# Interface edits in an antibody Fv designed against a Rhizobium DUF982 protein

The target was a DUF982 domain-containing protein from an unclassified Rhizobium, possibly a single domain of it.

Target sequence: MTDILWTKPVKVATGRGYRVVAGPSQALDCLENWQGGKGRFYSHARDICRSALAAPEKAGKAREAFVAAHLDAAIPFA

Starting Fv, numbered sequentially along each chain: VH: QVQLQQSRAELARPGASVKMSCKASGYTFTDYSYQWVKQRPGQALEWIGYILAYNGSTKNNQKFKDKATLTADKSSSTAYMQLSSLTSDDSAVYYCARGYNRMNYWGQGTTLTVSS VL: DIVLTQSPAILSVTPGDSVSLSCRASQSAGISLHWYQQRSHESPRLLITYATILQSGIPSRFSGNGSGTDFTLNINSVETEDFGMYFCQQSLSTPRTFGGGTKLEIK

A model of the two together, with the target as the first chain:
Amino acid sequence: MTDILWTKPVKVATGRGYRVVAGPSQALDCLENWQGGKGRFYSHARDICRSALAAPEKAGKAREAFVAAHLDAAIPFA
Amino acid sequence: QVQLQQSRAELARPGASVKMSCKASGYTFTDYSYQWVKQRPGQALEWIGYILAYNGSTKNNQKFKDKATLTADKSSSTAYMQLSSLTSDDSAVYYCARGYNRMNYWGQGTTLTVSS
Amino acid sequence: DIVLTQSPAILSVTPGDSVSLSCRASQSAGISLHWYQQRSHESPRLLITYATILQSGIPSRFSGNGSGTDFTLNINSVETEDFGMYFCQQSLSTPRTFGGGTKLEIK
Repeated sequence: MTDILWTKPVKVATGRGYRVVAGPSQALDCLENWQGGKGRFYSHARDICRSALAAPEKAGKAREAFVAAHLDAAIPFA
Repeated sequence: QVQLQQSRAELARPGASVKMSCKASGYTFTDYSYQWVKQRPGQALEWIGYILAYNGSTKNNQKFKDKATLTADKSSSTAYMQLSSLTSDDSAVYYCARGYNRMNYWGQGTTLTVSS
Repeated sequence: DIVLTQSPAILSVTPGDSVSLSCRASQSAGISLHWYQQRSHESPRLLITYATILQSGIPSRFSGNGSGTDFTLNINSVETEDFGMYFCQQSLSTPRTFGGGTKLEIK
């Protein structure tokens, strides 16, 4: 079983640059190491990314939620 | 402090079963996934499977489908692996590790010795 | 299954040497390739994740590169604490798989 990938990856800030996050499972790695507050946007991103692990149709919403969590936490992304 | 404390070494007879534990501390258990890995002496690592702590969902390596059963107990923040129908080939160190994709925190390992 | 083949199996070096360890995948692993160090009688320790990202607390003499089927772990100026086993692991698909390992030993 191959990982579900986003058509357009998200690059998220790290200490010295950016990390490419290419799908919901990779996003869960980021959320598992989340340095920001664990508020409503964080929780929603986590829940949607979990749901998308076996549901390709949820991949788009997972990407949107992941981006929204970064916006809420003021963590740079591209 | 993120910690994964694994249960003590086990000595078992062929045909028996053993259940190993992996107790998480220093963080919210249900926020993470847990993987299990086998290592026989002097050999490479073998992936057994993972469990999603929040809902108990598992994925096992087909090689271990009838050998290993993964469970999690939210109330005790503990992941478990039961090995059944033990043979000498099951003698190994078994690690639990935290993470869905990469394993960034590892338990100390539980040594299982199966001897007649 | 994605089979990971590491080479060389044994790499004998003197402290101060720079080395490269190879991990080749039987089919693309994308960037979902991770490197671990295991010293004698210890649990594995994550060094590099997603091919290139150095883990917090890991010395900068370690670096990784590659994508797809060819991945490299570099150790610039090997130190005595670096001797031990090195494993690659892919997470693009299930089952997760490990390479057979490279033993880094003193010459």

All structures here were modelled, and every gain or loss is a computational estimate rather than a measurement.

## Heavy CDR3 and the target helix

Heavy Y50R, heavy Y100I and light I53T together gave a predicted gain. Heavy Y100 had rested against target S25 and L53, whereas the isoleucine lay along target S25, L28 and D29, where a compact aliphatic side chain may fit the helix better. Heavy R50 only grazed target L53, and the threonine gave up the contact of light I53 with target R19. Light R96 also acquired a salt bridge to target D3. No edit could be credited separately, and all three were carried forward.

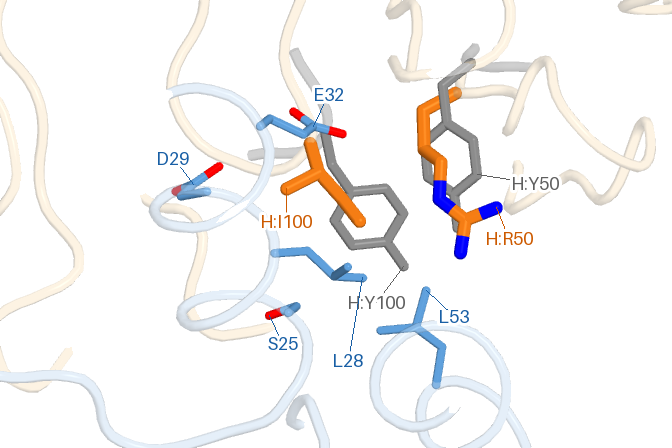
Heavy Y100I and Y50R near target S25, L28, D29, E32 and L53, with old side chains in gray, new ones in orange and target residues in blue. Only one of the repeated predictions is pictured each time, with dashes for its possible hydrogen bonds; the text counts only contacts that most of the models share.

Heavy N101D alone was predicted to be beneficial and joined the parent. The aspartate kept a hydrogen bond to target S25, lost those to the S25 backbone and target D29, and sat near the like-charged target D3. These contacts did not explain the gain. Its neighbours may have seated better, since heavy I100 and R102 formed new backbone hydrogen bonds to target E32 and D29, respectively.

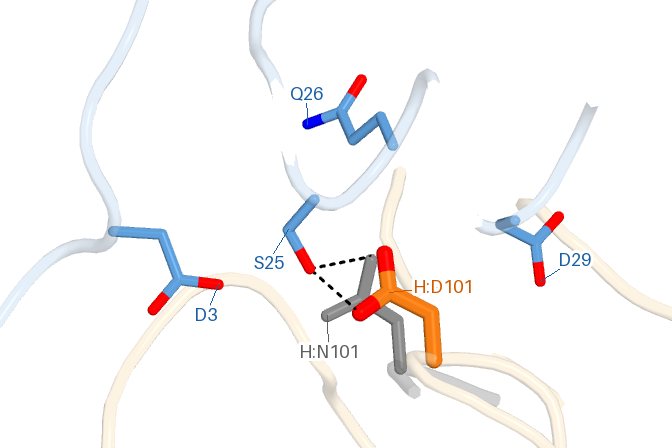
Heavy N101D beside target D3, S25, Q26 and D29.

## Light CDR2 and CDR3

Light Y50E produced a predicted loss. The tyrosine had hydrogen-bonded to target R19 and covered target R19, Q26 and D29. Glutamate formed a salt bridge with R19, but lost the Q26 contact and brought negative charge close to D29, which probably outweighed the new ion pair.

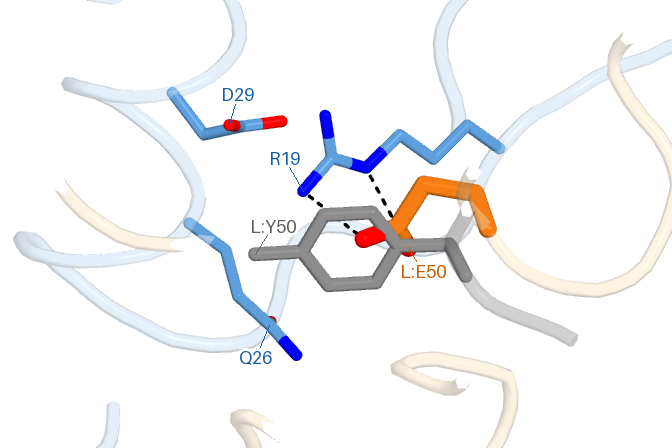
Light Y50E with target R19, Q26 and D29.

For light Y50S, S91A and R96E, the outcome was a large predicted loss. The variant could not be placed reliably on the target, so its contacts were unknown. In the parent, light R96 paired with target D3 and hydrogen-bonded to target S25. Reversing that charge was a plausible cause, although the other edits could have contributed.

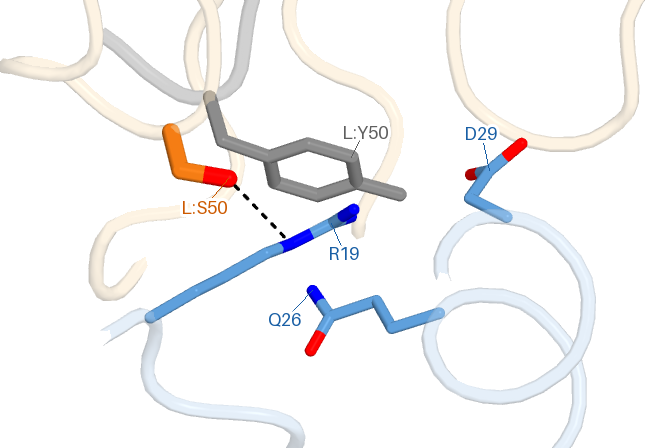
Light Y50S and target R19, Q26 and D29.

## The CDR3 loops and the target N-terminus

Combining heavy R102H, heavy N104G and light L92W was predicted to be strongly deleterious. No dependable binding geometry emerged. Histidine, being shorter and mostly uncharged, would poorly replace the salt bridge from heavy R102 to target D29, and glycine has no side chain to reproduce the hydrogen bond from heavy N104 to target N33. Tryptophan also added bulk where light L92 had met target T2.

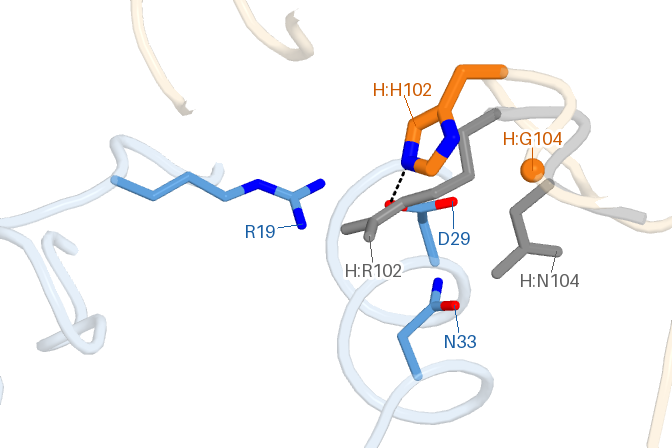
Heavy R102H and N104G with target R19, D29 and N33.

A variant carrying heavy S33T, heavy Y54F and light L92G showed a large predicted loss. Heavy T33 retained the hydrogen bonds to target E32, and heavy F54 still lay against target R50. The visible change was at light G92, which lost the leucine's contact with target T2 and its backbone hydrogen bond to target D3. Glycine may have loosened this loop, but its effect was not isolated.

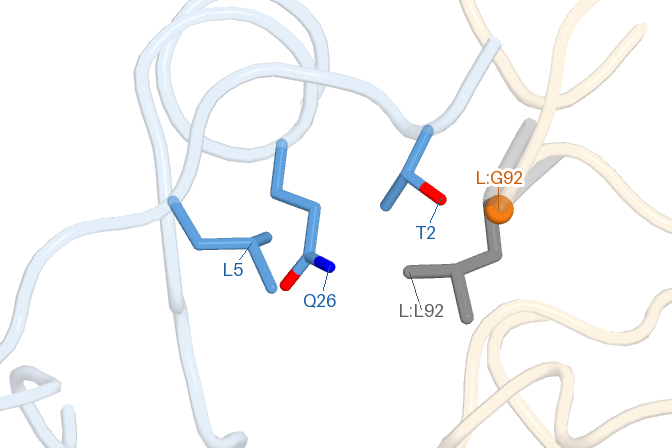
Light L92G near target T2, L5 and Q26.

Heavy N104D with light L92Q and R96M was predicted to be highly deleterious. Heavy D104 no longer hydrogen-bonded to target N33, and the backbone bond at light 92 moved from target D3 to T2. Light M96 met target M1 but could not supply the arginine's bonds to target D3 and S25. The new nonpolar contact apparently did not compensate for the polar ones.

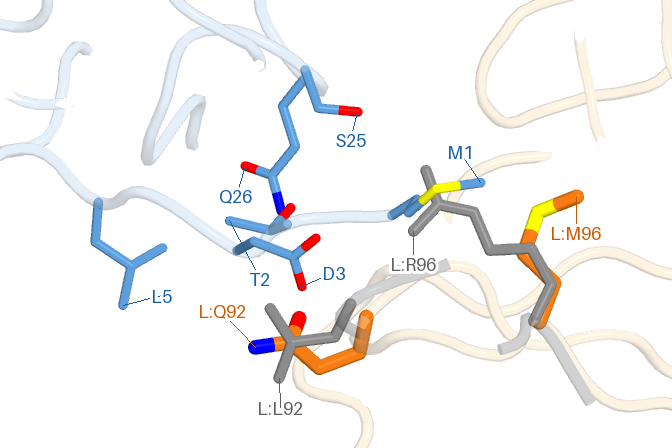
Light L92Q and R96M among target M1, T2, D3, L5, S25 and Q26.

## The surface around target D29 and E32

Heavy D31S, G99N and R102H led to a large predicted loss. Heavy N99 and H102 each hydrogen-bonded to target D29, but two salt bridges disappeared: heavy D31 to target R46, and heavy R102 to target D29. Neutral hydrogen bonds seemed a poor exchange for these charge pairs.

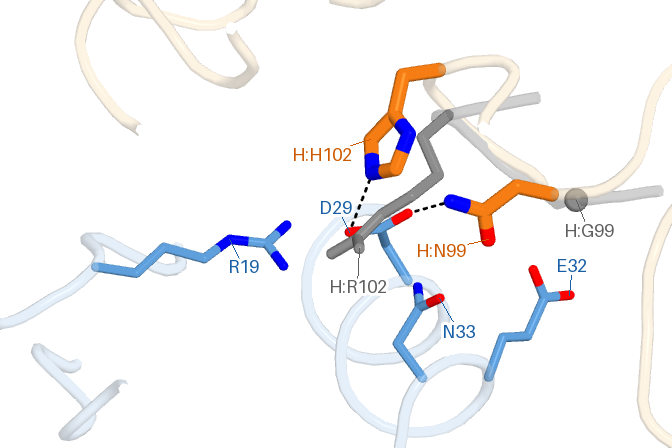
Heavy R102H and G99N beside target R19, D29, E32 and N33.

The single edit light Y50F was predicted to be deleterious. Phenylalanine preserved the ring contacts with target R19, Q26 and D29 but lost the hydrogen bond to R19. Because only the hydroxyl had been removed, the result suggested that this polar group mattered.

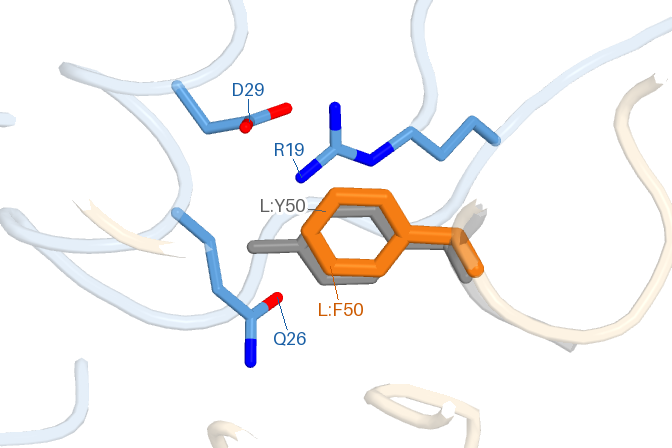
Light Y50F against target R19, Q26 and D29.

With heavy G99L, heavy I100F and light Y50H, the predicted loss was large, and the model did not settle on a trustworthy complex. In the parent, heavy G99 skirted target E32 while heavy I100 fitted against target L28, D29 and E32. Enlarging both may have crowded the helix, and the histidine also removed the light-chain hydroxyl that bonded to target R19.

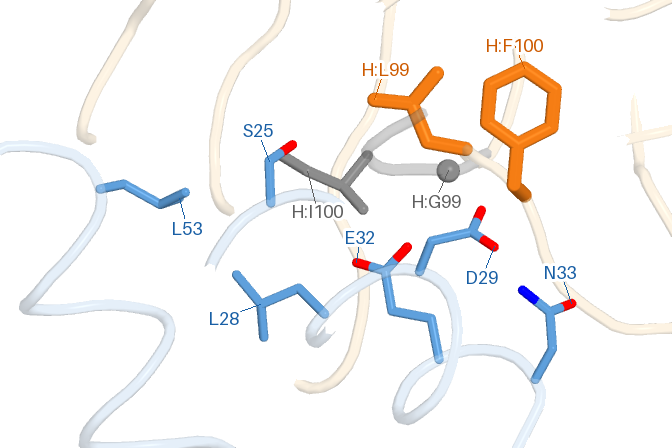
Heavy I100F and G99L, overlaid on the parent's pose, with target S25, L28, D29, E32, N33 and L53.

Heavy D101H, light S32H and light S91R were together predicted to be strongly deleterious. Light R91 gained a salt bridge to target D3 and a hydrogen bond to target S25. However, the histidines remained in contact without the hydrogen bonds that heavy D101 had made to target S25 and light S32 to target Q26. Heavy R102 also lost its backbone bond to target D29, so the bulkier residues may have disturbed the fit.

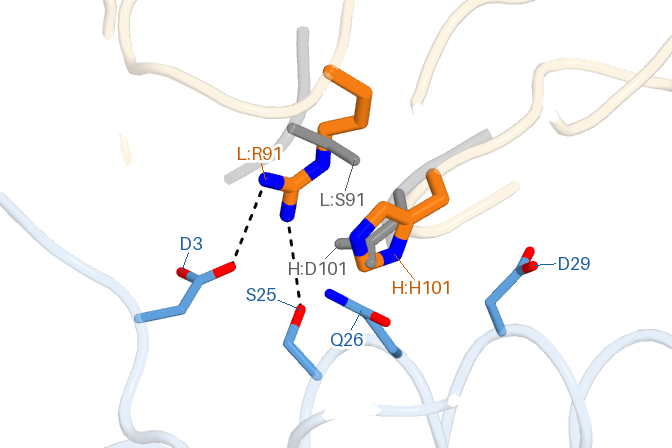
Heavy D101H and light S91R near target D3, S25, Q26 and D29.

On its own, heavy S33D caused a large predicted loss and left the Fv's placement uncertain. Heavy S33 had hydrogen-bonded to target E32 through both backbone and side chain. Aspartate would replace the hydroxyl donor with a carboxylate facing another carboxylate, making repulsion the likely explanation.

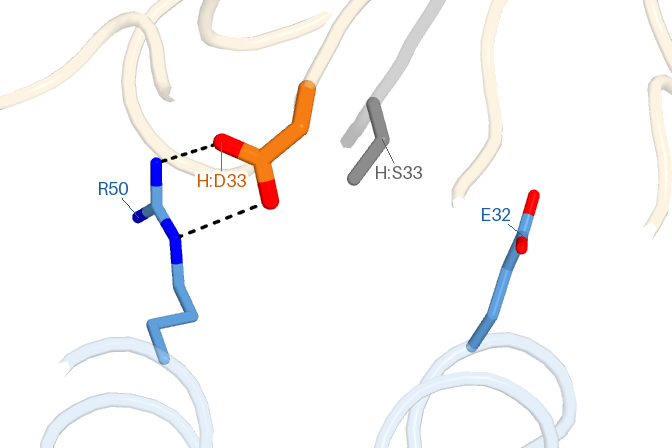
Heavy S33D with target E32 and R50.

## The target strand and the interface edges

Heavy Y54F, light I31N and light Y50S yielded a predicted gain, and this variant became the parent. Light I31 had simply leaned on target V20, whereas asparagine kept that contact and hydrogen-bonded to the backbone of target Y18 and V20. An amide suits such exposed strand backbone. Light S50 gave up contact with target Q26 and D29 but kept a hydroxyl bonded to target R19, and heavy F54 stayed against target R50.

Heavy D101 now paired with target R19, perhaps using space vacated by the light-chain tyrosine, and heavy K59 paired with target D3. Light Y50S and heavy Y54F had each appeared in a losing combination, so those losses evidently depended on the accompanying edits.

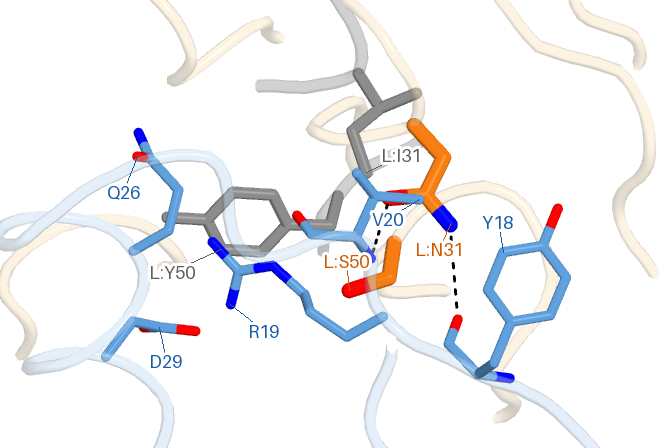
Light Y50S and I31N alongside target Y18, R19, V20, Q26 and D29.

The combination of heavy Y32R, heavy D101N and light L92A gave a large predicted loss. The pose shifted. Heavy N101 hydrogen-bonded to target S25 and D29, and light A92 made a backbone bond to target D3, but the salt bridges from heavy 101 to target R19 and heavy K59 to target D3 were gone. Heavy R32 bonded to the backbone of target E32 while approaching the like-charged target K38. Poorer charge pairing may have outweighed the added hydrogen bonds.

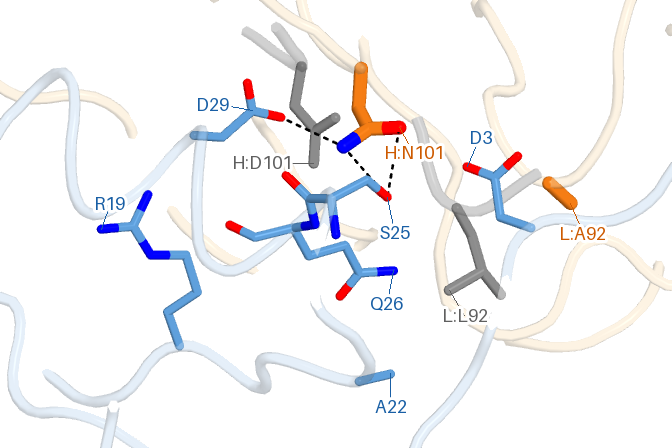
Heavy D101N and light L92A with target D3, R19, A22, S25, Q26 and D29.

Heavy F54M with light L92T and T94S was predicted to be deleterious. Heavy M54 still met target R50, and light 92 remained marginal to the interface. Light S94 kept its side-chain bond to target D3 but lost the backbone one. Light N31 also lost its bonds to the target strand, suggesting that conservative edits had unsettled the light chain's seating.

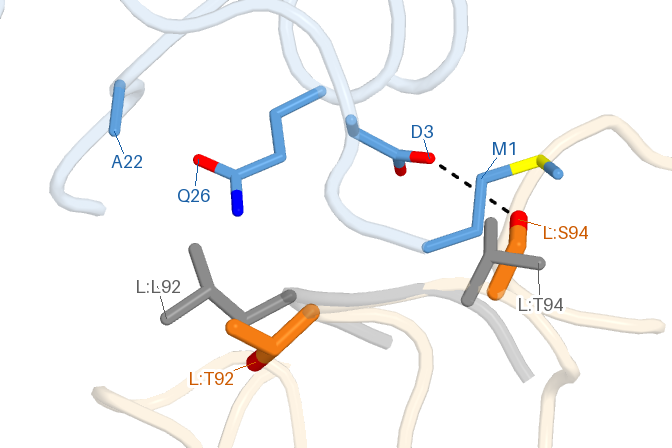
Light T94S and L92T near target M1, D3, A22 and Q26.

Heavy R50Y, heavy F54Y and light N31I, each restoring a starting residue, brought a large predicted loss. Contacts at the two heavy positions hardly changed. Light I31 touched target R19 and V20 but could not make the amide's hydrogen bonds to the strand, and light T53 lost its bond to target T14. This supported a role for the asparagine without isolating it.

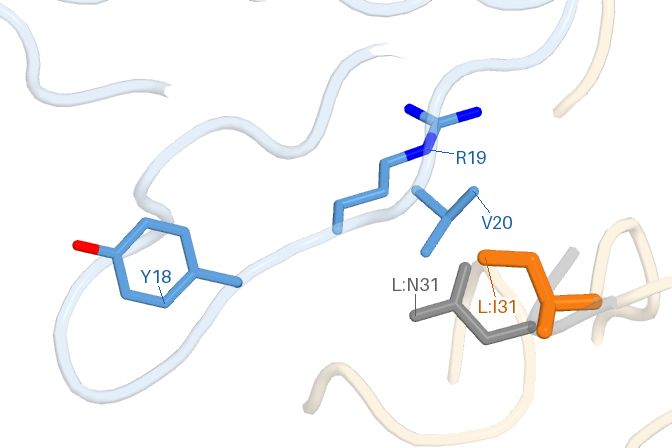
Light N31I beside target Y18, R19 and V20.

## What the target wants from a binder

The best design carried heavy Y50R, Y54F, Y100I and N101D with light I31N, Y50S and I53T. It showed a large predicted gain over the start and a confidently modelled interface.

Its sequence: VH: QVQLQQSRAELARPGASVKMSCKASGYTFTDYSYQWVKQRPGQALEWIGRILAFNGSTKNNQKFKDKATLTADKSSSTAYMQLSSLTSDDSAVYYCARGIDRMNYWGQGTTLTVSS VL: DIVLTQSPAILSVTPGDSVSLSCRASQSAGNSLHWYQQRSHESPRLLITSATTLQSGIPSRFSGNGSGTDFTLNINSVETEDFGMYFCQQSLSTPRTFGGGTKLEIK

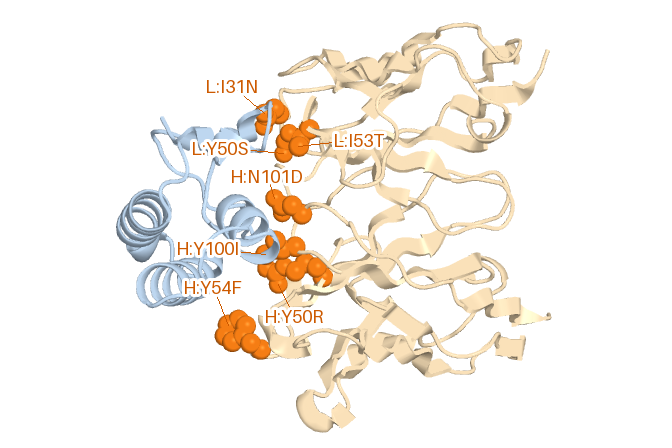
The whole final complex, with the target in pale blue, the binder in pale orange and side chains that differ from the start as orange spheres.

The predictions favored a heavy CDR3 fitted closely to the target helix: a compact aliphatic residue at heavy 100 against target L28, aspartate at heavy 101 for target S25 and R19, arginine at heavy 102 for target D29, and an amide at heavy 104 for target N33. They also favored a small hydroxyl residue at heavy 33 for target E32, an acid at heavy 31 for target R46, and an aromatic ring at heavy 54 against target R50.

On the light chain, the modelled preferences were an amide at 31 for the backbone of target Y18 and V20, a hydroxyl at 50 for target R19, and arginine at 96 for target S25. Light T94 and heavy K59 held target D3.

The clearest predicted liabilities were an acid at heavy 33 or light 50, and removal of the light 50 hydroxyl. Extra bulk at heavy 99 and 100, histidine at heavy 102, and replacement of light L92 or R96 were also disfavored, although that evidence came only from combined edits.